Minibinder design against a Bacillus DUF1878 protein

A histidine on a loop between helices is the landmark of this site on a DUF1878 domain-containing protein from a Bacillus species. A phenylalanine and a valine precede it, while the flanking helices present a proline, another histidine and several acidic side chains. The 68-residue binder meets this surface with its third and fourth helices. All structures and binding effects described here come from computation, not measurement.

Target sequence: MRGRGRGMNMGLEKLAEKIAMLEFHQKLLLQMISGNKDKFNKLIIQKAVTEKELTVINELCEKLSIELEEQKAEGFVHFHPLFEEFTDAIRHKLQPKETVHAMFDQGIFMPLMTEFKKYV

Starting binder: MAEEISEEELRRRLSPEEFELYRKLREEAKKSRAAFRRFFYFLNKLEKKGKLSSEEVEAIYRYYRAER

In silico complex, binder last:
Amino acid sequence: MRGRGRGMNMGLEKLAEKIAMLEFHQKLLLQMISGNKDKFNKLIIQKAVTEKELTVINELCEKLSIELEEQKAEGFVHFHPLFEEFTDAIRHKLQPKETVHAMFDQGIFMPLMTEFKKYV
Amino acid sequence: MAEEISEEELRRRLSPEEFELYRKLREEAKKSRAAFRRFFYFLNKLEKKGKLSSEEVEAIYRYYRAER
Repeated sequence: MRGRGRGMNMGLEKLAEKIAMLEFHQKLLLQMISGNKDKFNKLIIQKAVTEKELTVINELCEKLSIELEEQKAEGFVHFHPLFEEFTDAIRHKLQPKETVHAMFDQGIFMPLMTEFKKYV
Repeated sequence: MAEEISEEELRRRLSPEEFELYRKLREEAKKSRAAFRRFFYFLNKLEKKGKLSSEEVEAIYRYYRAER
């Protein structure tokens, strides 16, 4: 007995095959990337962070960087509340220590990551 | 060694107004991240004035973090 669902299963099967091929190509491309300049980008890919989630992380880091400079200008040397806000935002997909080191090694948000390294 | 500076020592170091504010902010800090930010901002100001050492501020943070 030929079910009408077979055509839909063939469509889902082809989509699954396409996804598998793309994941394989992604793996090969990741192997071609070397050095520290892409460490955070590699982590984003490896942990399946979406573009929307990355935008949120970047906007938060920009905000925290401004706050850091303001607090430094006031003579502050302790920035734990900034770090806690950062970790709260990322912990659903990313480990703080690994992420701070990857961002630092990639050279992004350097004043912020320099301080955060002290807390990991 | 989780050592928090005593209220007796703080009462001695701080003005009455500063001490009352310290106690209020410390209690509020348990309730939200925003309140915690206000408390820690105040601690940084006390350190800048020389009323707390850097190590004393870190000890307060460690105690607060352990309580959460």

Each round makes replacements in the parent, the best design so far, and is judged against it.

Round 1. Binder Asn44 to Val in helix 3, with Ser54 to Ala in helix 4, ranks far worse. In the parent, Asn44 rests on target Phe76 and hydrogen-bonds to the backbone of His78, while Ser54 also bonds to His78. Neither new side chain can make such bonds, which may explain why the variant finds no reliable placement.

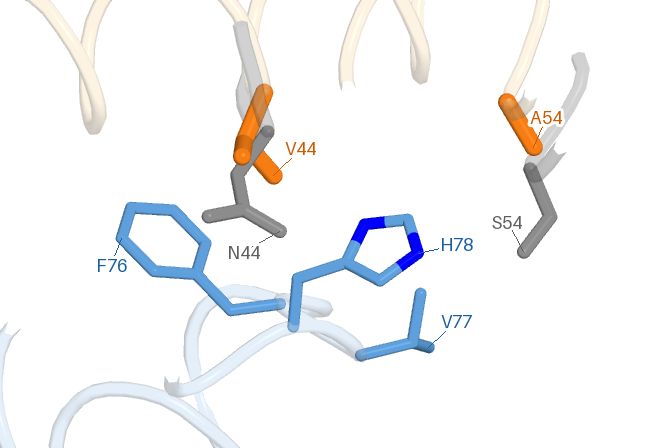
Asn44 to Val and Ser54 to Ala near target Phe76, Val77 and His78, with old side chains gray, new ones orange and target residues blue. Only one of the repeated predictions is pictured each time, with dashes for its possible hydrogen bonds; only those that persist from model to model count as bonds in the text.

Round 2. Binder Asn44 to Met and Glu47 to Leu, both in helix 3, are together predicted to be deleterious. Hydrophobic groups replace the amide that binds the backbone of target His78 and a carboxylate that also bonds to that residue. The binding mode becomes uncertain. Both pairs so far remove Asn44, which suggests it matters without isolating it.

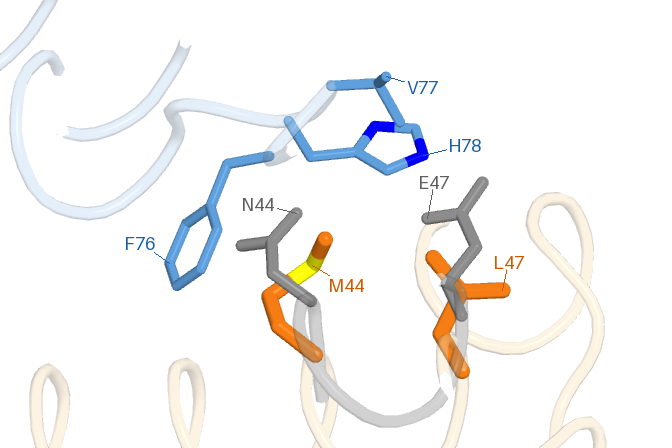
Asn44 to Met and Glu47 to Leu near target Phe76, Val77 and His78.

Round 3. Replacing binder Phe40 with Glu in helix 3 ranks far worse. The parent's ring lies against target His78, His80 and Pro81. No dependable complex emerges, plausibly because a carboxylate offers little packing surface and brings negative charge to an acidic site.

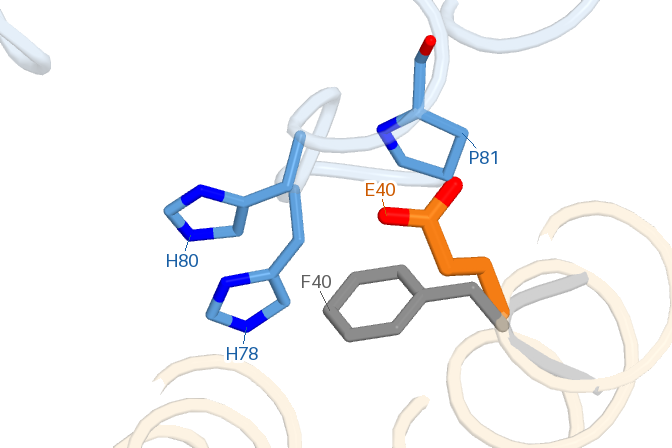
Phe40 to Glu, overlaid on the parent's pose, with target His78, His80 and Pro81.

Round 4. Binder Glu47 to Gln, with Tyr61 to Phe in helix 4, ranks worse. Gln removes the charge from a hydrogen-bond partner of target His78. Phe keeps the ring that meets His80 but lacks the hydroxyl that bonds to Glu84. With the pose unresolved, either change could be responsible.

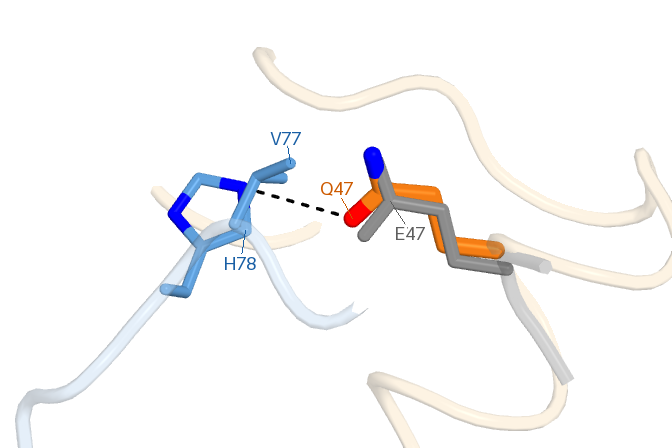
Glu47 to Gln beside target Val77 and His78.

Round 5. Binder Arg33 to Ala and Phe36 to Leu, in helix 3, are jointly predicted to be deleterious. Arg33 lies along target Glu85 and forms a salt bridge with Asp88, and Phe36 covers Pro81. Shortening both may strip too much surface from this end of the interface, though the variant's placement is too uncertain to tell.

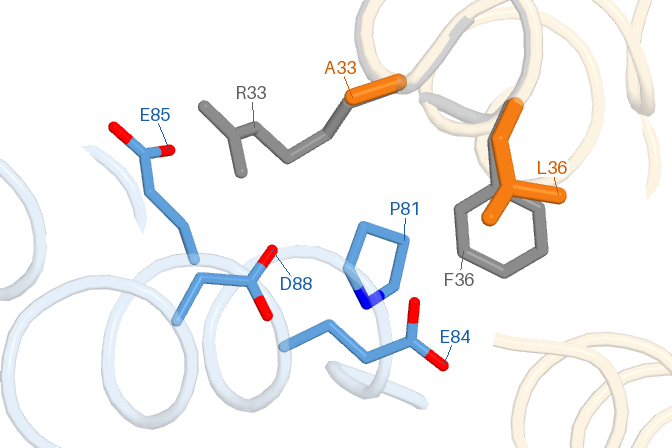
Arg33 to Ala and Phe36 to Leu, overlaid on the parent's pose, with target Pro81, Glu84, Glu85 and Asp88.

Round 6. With binder Lys45 to Thr in helix 3, the design ranks worse. Lys45 leans on target Phe76 in the parent, and the variant has no trustworthy pose. Threonine is shorter, uncharged and less favorable in a helix, any of which could contribute.

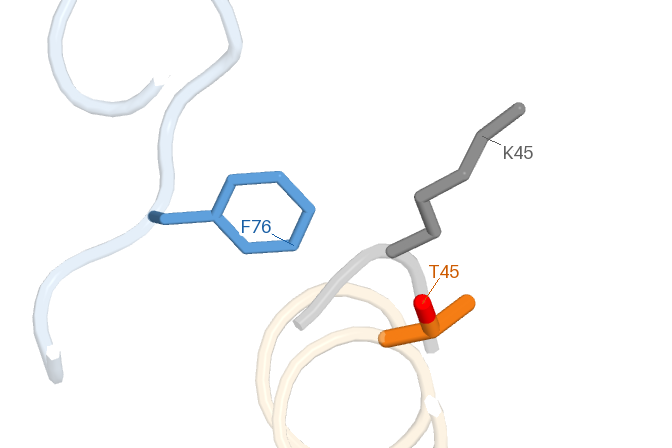
Lys45 to Thr beside target Phe76.

Round 7. Binder Val57 to Trp, in helix 4, is predicted to be deleterious. The small valine fits against target His78. A bulky indole probably crowds that spot, but no clear binding mode is available to confirm it.

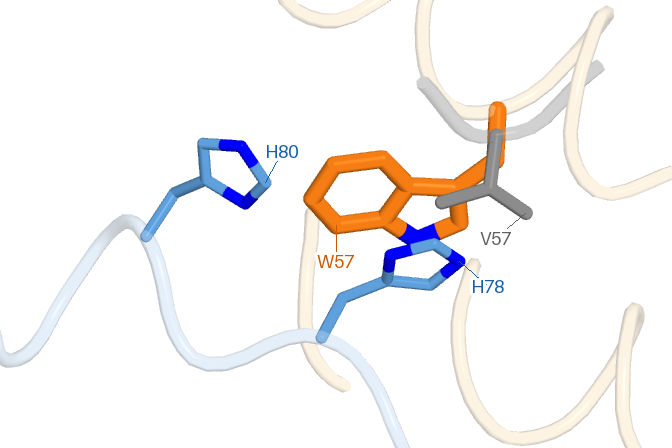
Val57 to Trp near target His78 and His80.

Round 8. Binder Tyr61 to His ranks far worse and leaves the complex poorly defined. Histidine's smaller ring may neither cover target His80 as well nor reach Glu84. Together with round 4, this suggests that both the ring and the hydroxyl of tyrosine are useful.

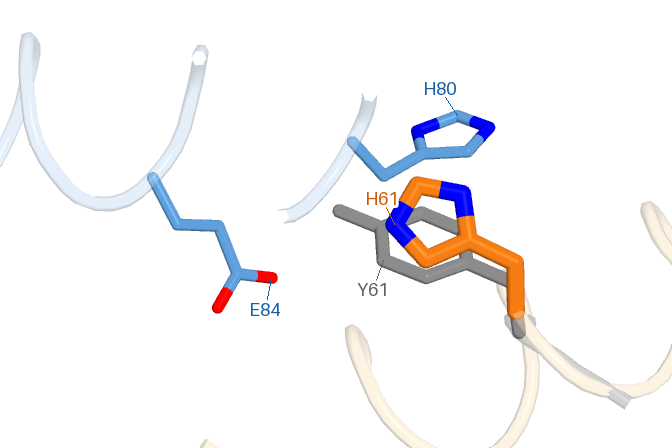
Tyr61 to His, overlaid on the parent's pose, with target His80 and Glu84.

Round 9. The combination of binder Arg33 to Met and Phe40 to Thr ranks worse. It gives up the charge that pairs with target Asp88 and the ring against His78, His80 and Pro81, and yields no convincing pose. Round 3 makes the missing ring the likelier cause.

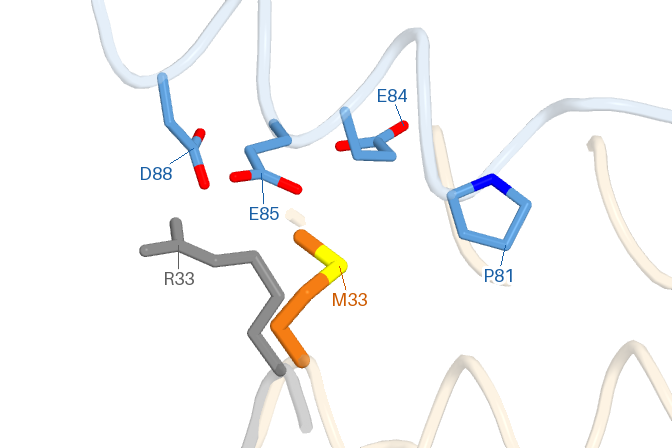
Arg33 to Met with target Pro81, Glu84, Glu85 and Asp88.

Round 10. Binder Arg37 to Lys, in helix 3, ranks better and is carried forward. Lysine keeps the salt bridges to target Glu67 and Glu85 but gives up arginine's contact with Pro81. The slimmer cation may fit between the acids more easily, although the contacts alone do not explain the gain.

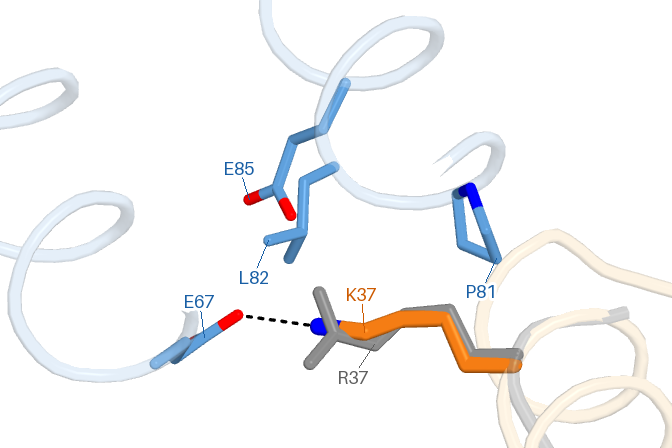
Arg37 to Lys with target Glu67, Pro81, Leu82 and Glu85.

Round 11. Binder Tyr41 to Arg and Glu47 to Arg, in helix 3, are predicted to be beneficial and join the parent. At 41, a hydrogen bond and packing with target Glu74 give way to a salt bridge, while contact with Phe76 persists. Arg47 trades the bond to His78 for one to the Gly75 backbone and rests on Val77. Binder Asn44 gains a bond to the Val77 backbone, and Lys37 now sits near the like charge of target Lys63. Added positive charge plausibly suits this acidic surface, but the credit belongs to the pair.

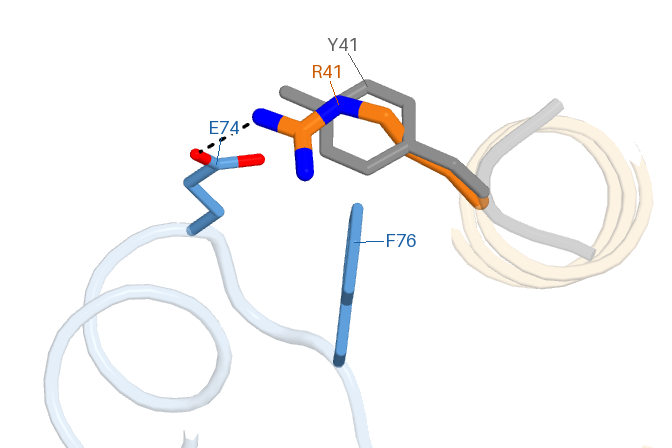
Tyr41 to Arg with target Glu74 and Phe76.

Round 12. Binder Arg65 to Lys, in helix 4, is predicted to be neutral and is not kept. Neither side chain holds a persistent target contact in this comparison, which fits the result. The binder's terminal Arg68 picks up a salt bridge to target Glu84 without evident benefit.

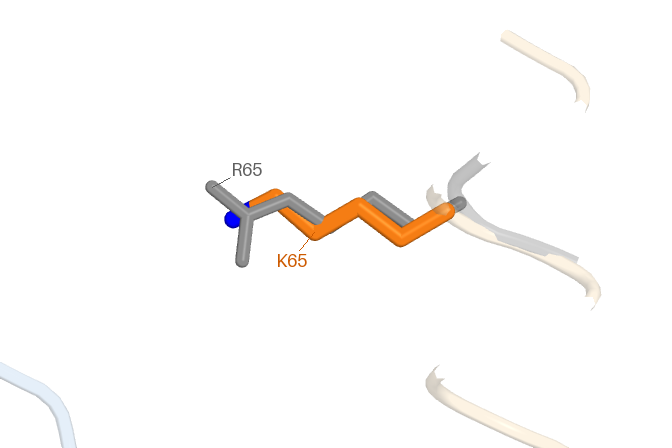
Arg65 to Lys, with no target residue near enough to draw.

Round 13. Binder Arg33 to Met, Arg47 to Tyr and Ser54 to Asp together rank better, giving a new parent. Met33 loses the salt bridge to target Asp88 but spreads over Pro81, Glu84 and Glu85, while binder Arg68 pairs with Glu84 and Asp88. Tyr47 drops the Gly75 bond and lies across Val77 and His78. Asp54, like the serine, only grazes the loop, and binder Glu58 lets go of His78. Broader packing may drive the gain, though no single replacement is isolated.

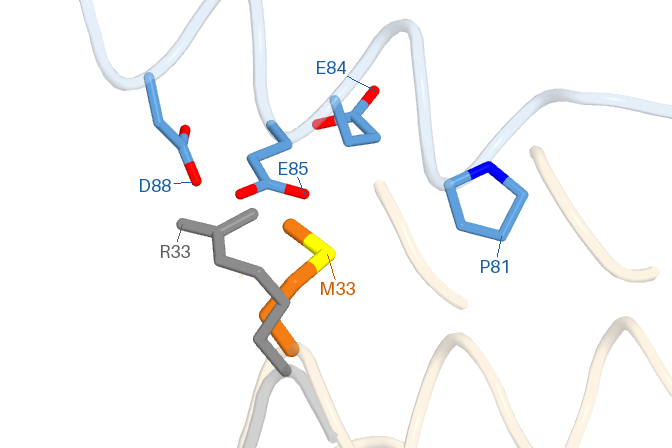
Arg33 to Met with target Pro81, Glu84, Glu85 and Asp88.

Round 14. Changing binder Tyr47 to Met ranks far worse, and the pose can no longer be trusted. A flexible chain seems a poor substitute for the flat ring against target Val77 and His78. Since Glu and Arg also served here in earlier parents, the position may need a ring or a charged hydrogen-bonding group rather than simple hydrophobicity.

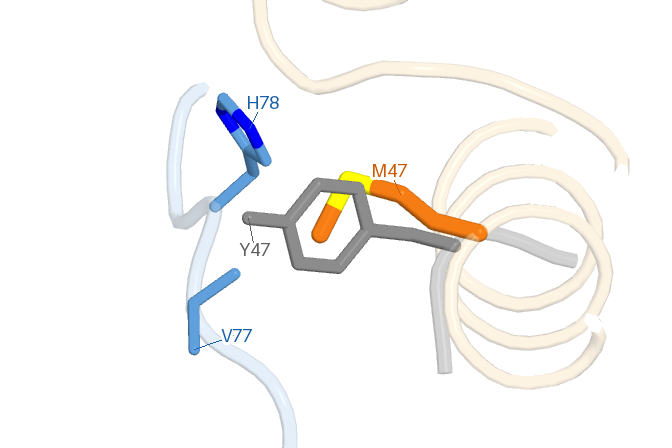
Tyr47 to Met beside target Val77 and His78.

Round 15. Binder Phe36 to Leu, now on its own, is predicted to be beneficial and is retained. Leucine touches target Pro81 and Glu84 just as phenylalanine does, and binder Phe40 loses contact with His78, so the contacts offer no clear reason. The loss in round 5 may have come from Ala33 or from the different parent.

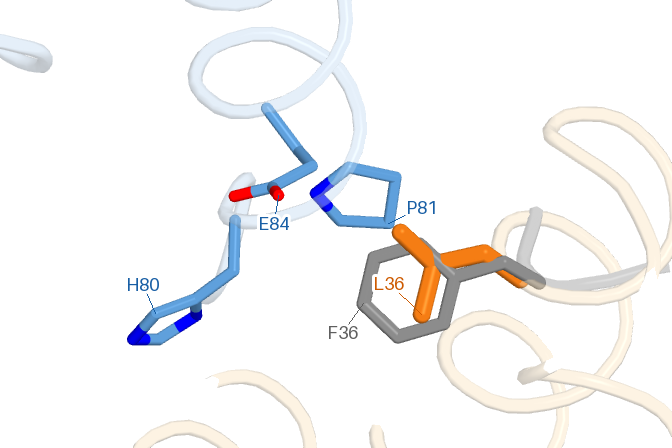
Phe36 to Leu with target His80, Pro81 and Glu84.

Round 16. Binder Leu36 to Met ranks worse. The target partners, Pro81 and Glu84, are unchanged and do not account for the loss. Compact, branched leucine may simply fit better than either a flexible chain or a larger ring.

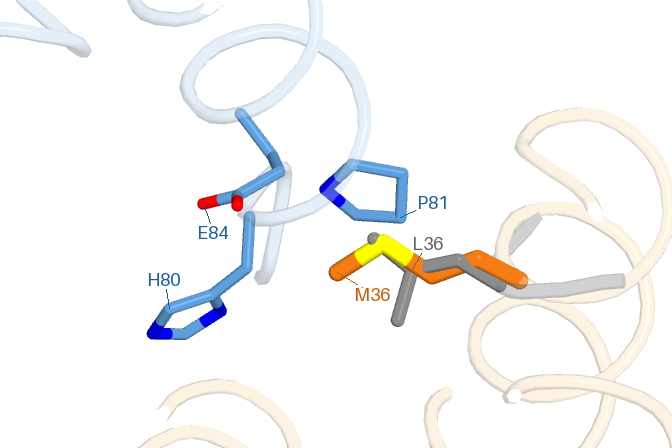
Leu36 to Met with target His80, Pro81 and Glu84.

Round 17. Binder Arg65 to Gln is predicted to be neutral, so the parent stands. Here Arg65 forms a salt bridge with target Glu84 but also approaches the positive Arg91. Glutamine sheds both and only brushes Glu84, while binder Tyr61 gains contact with Phe83. Lost attraction and relieved repulsion may roughly cancel.

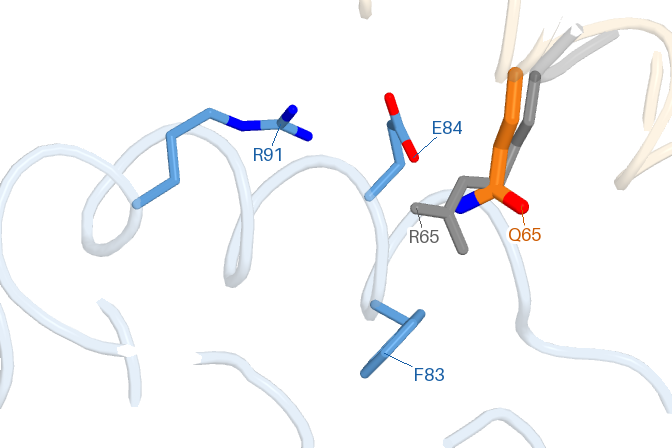
Arg65 to Gln with target Phe83, Glu84 and Arg91.

The best design is the one from round 15, carrying Met33, Leu36, Lys37, Arg41, Tyr47 and Asp54. It ranks far better than the starting binder, and its interface is predicted with confidence.

Final binder: MAEEISEEELRRRLSPEEFELYRKLREEAKKSMAALKRFFRFLNKLYKKGKLSDEEVEAIYRYYRAER

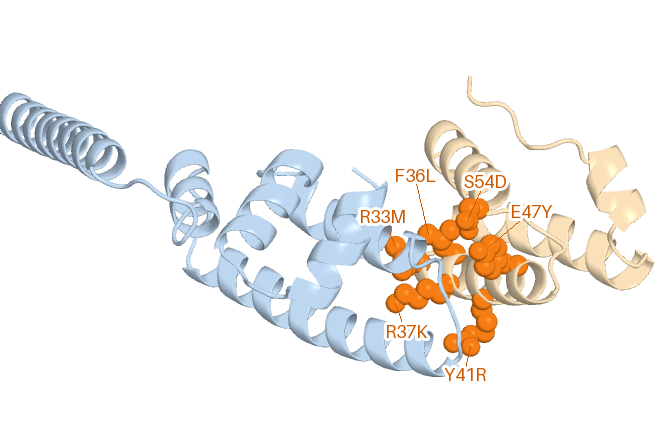
The final complex, with the target pale blue, the binder pale orange and side chains that differ from the start as orange spheres.

The predictions favor a binder that closely surrounds the target loop from Phe76 to His78. Binder Asn44 bonds to its backbone, Tyr47 covers Val77 and His78, and a small Val57 fits beside His78, to which Asp54 also hydrogen-bonds in the final model. On the adjoining target helix, they favor Phe40 against His80 and Pro81, Tyr61 spanning His80 and Glu84, and Leu36 and Met33 over Pro81. Around these, positive side chains meet the target's acids: Lys37 with Glu67 and Glu85, Arg41 with Glu74, and Arg68 with Glu84 and Asp88. Binder position 65 tolerates Lys or Gln.

The same predictions argue against losing the ring at binder position 40, replacing Tyr61, adding bulk at 57, placing Thr at 45, or using Met at 36 or 47. Hydrophobic replacements of Asn44 also look unfavorable, although they appear only alongside other changes.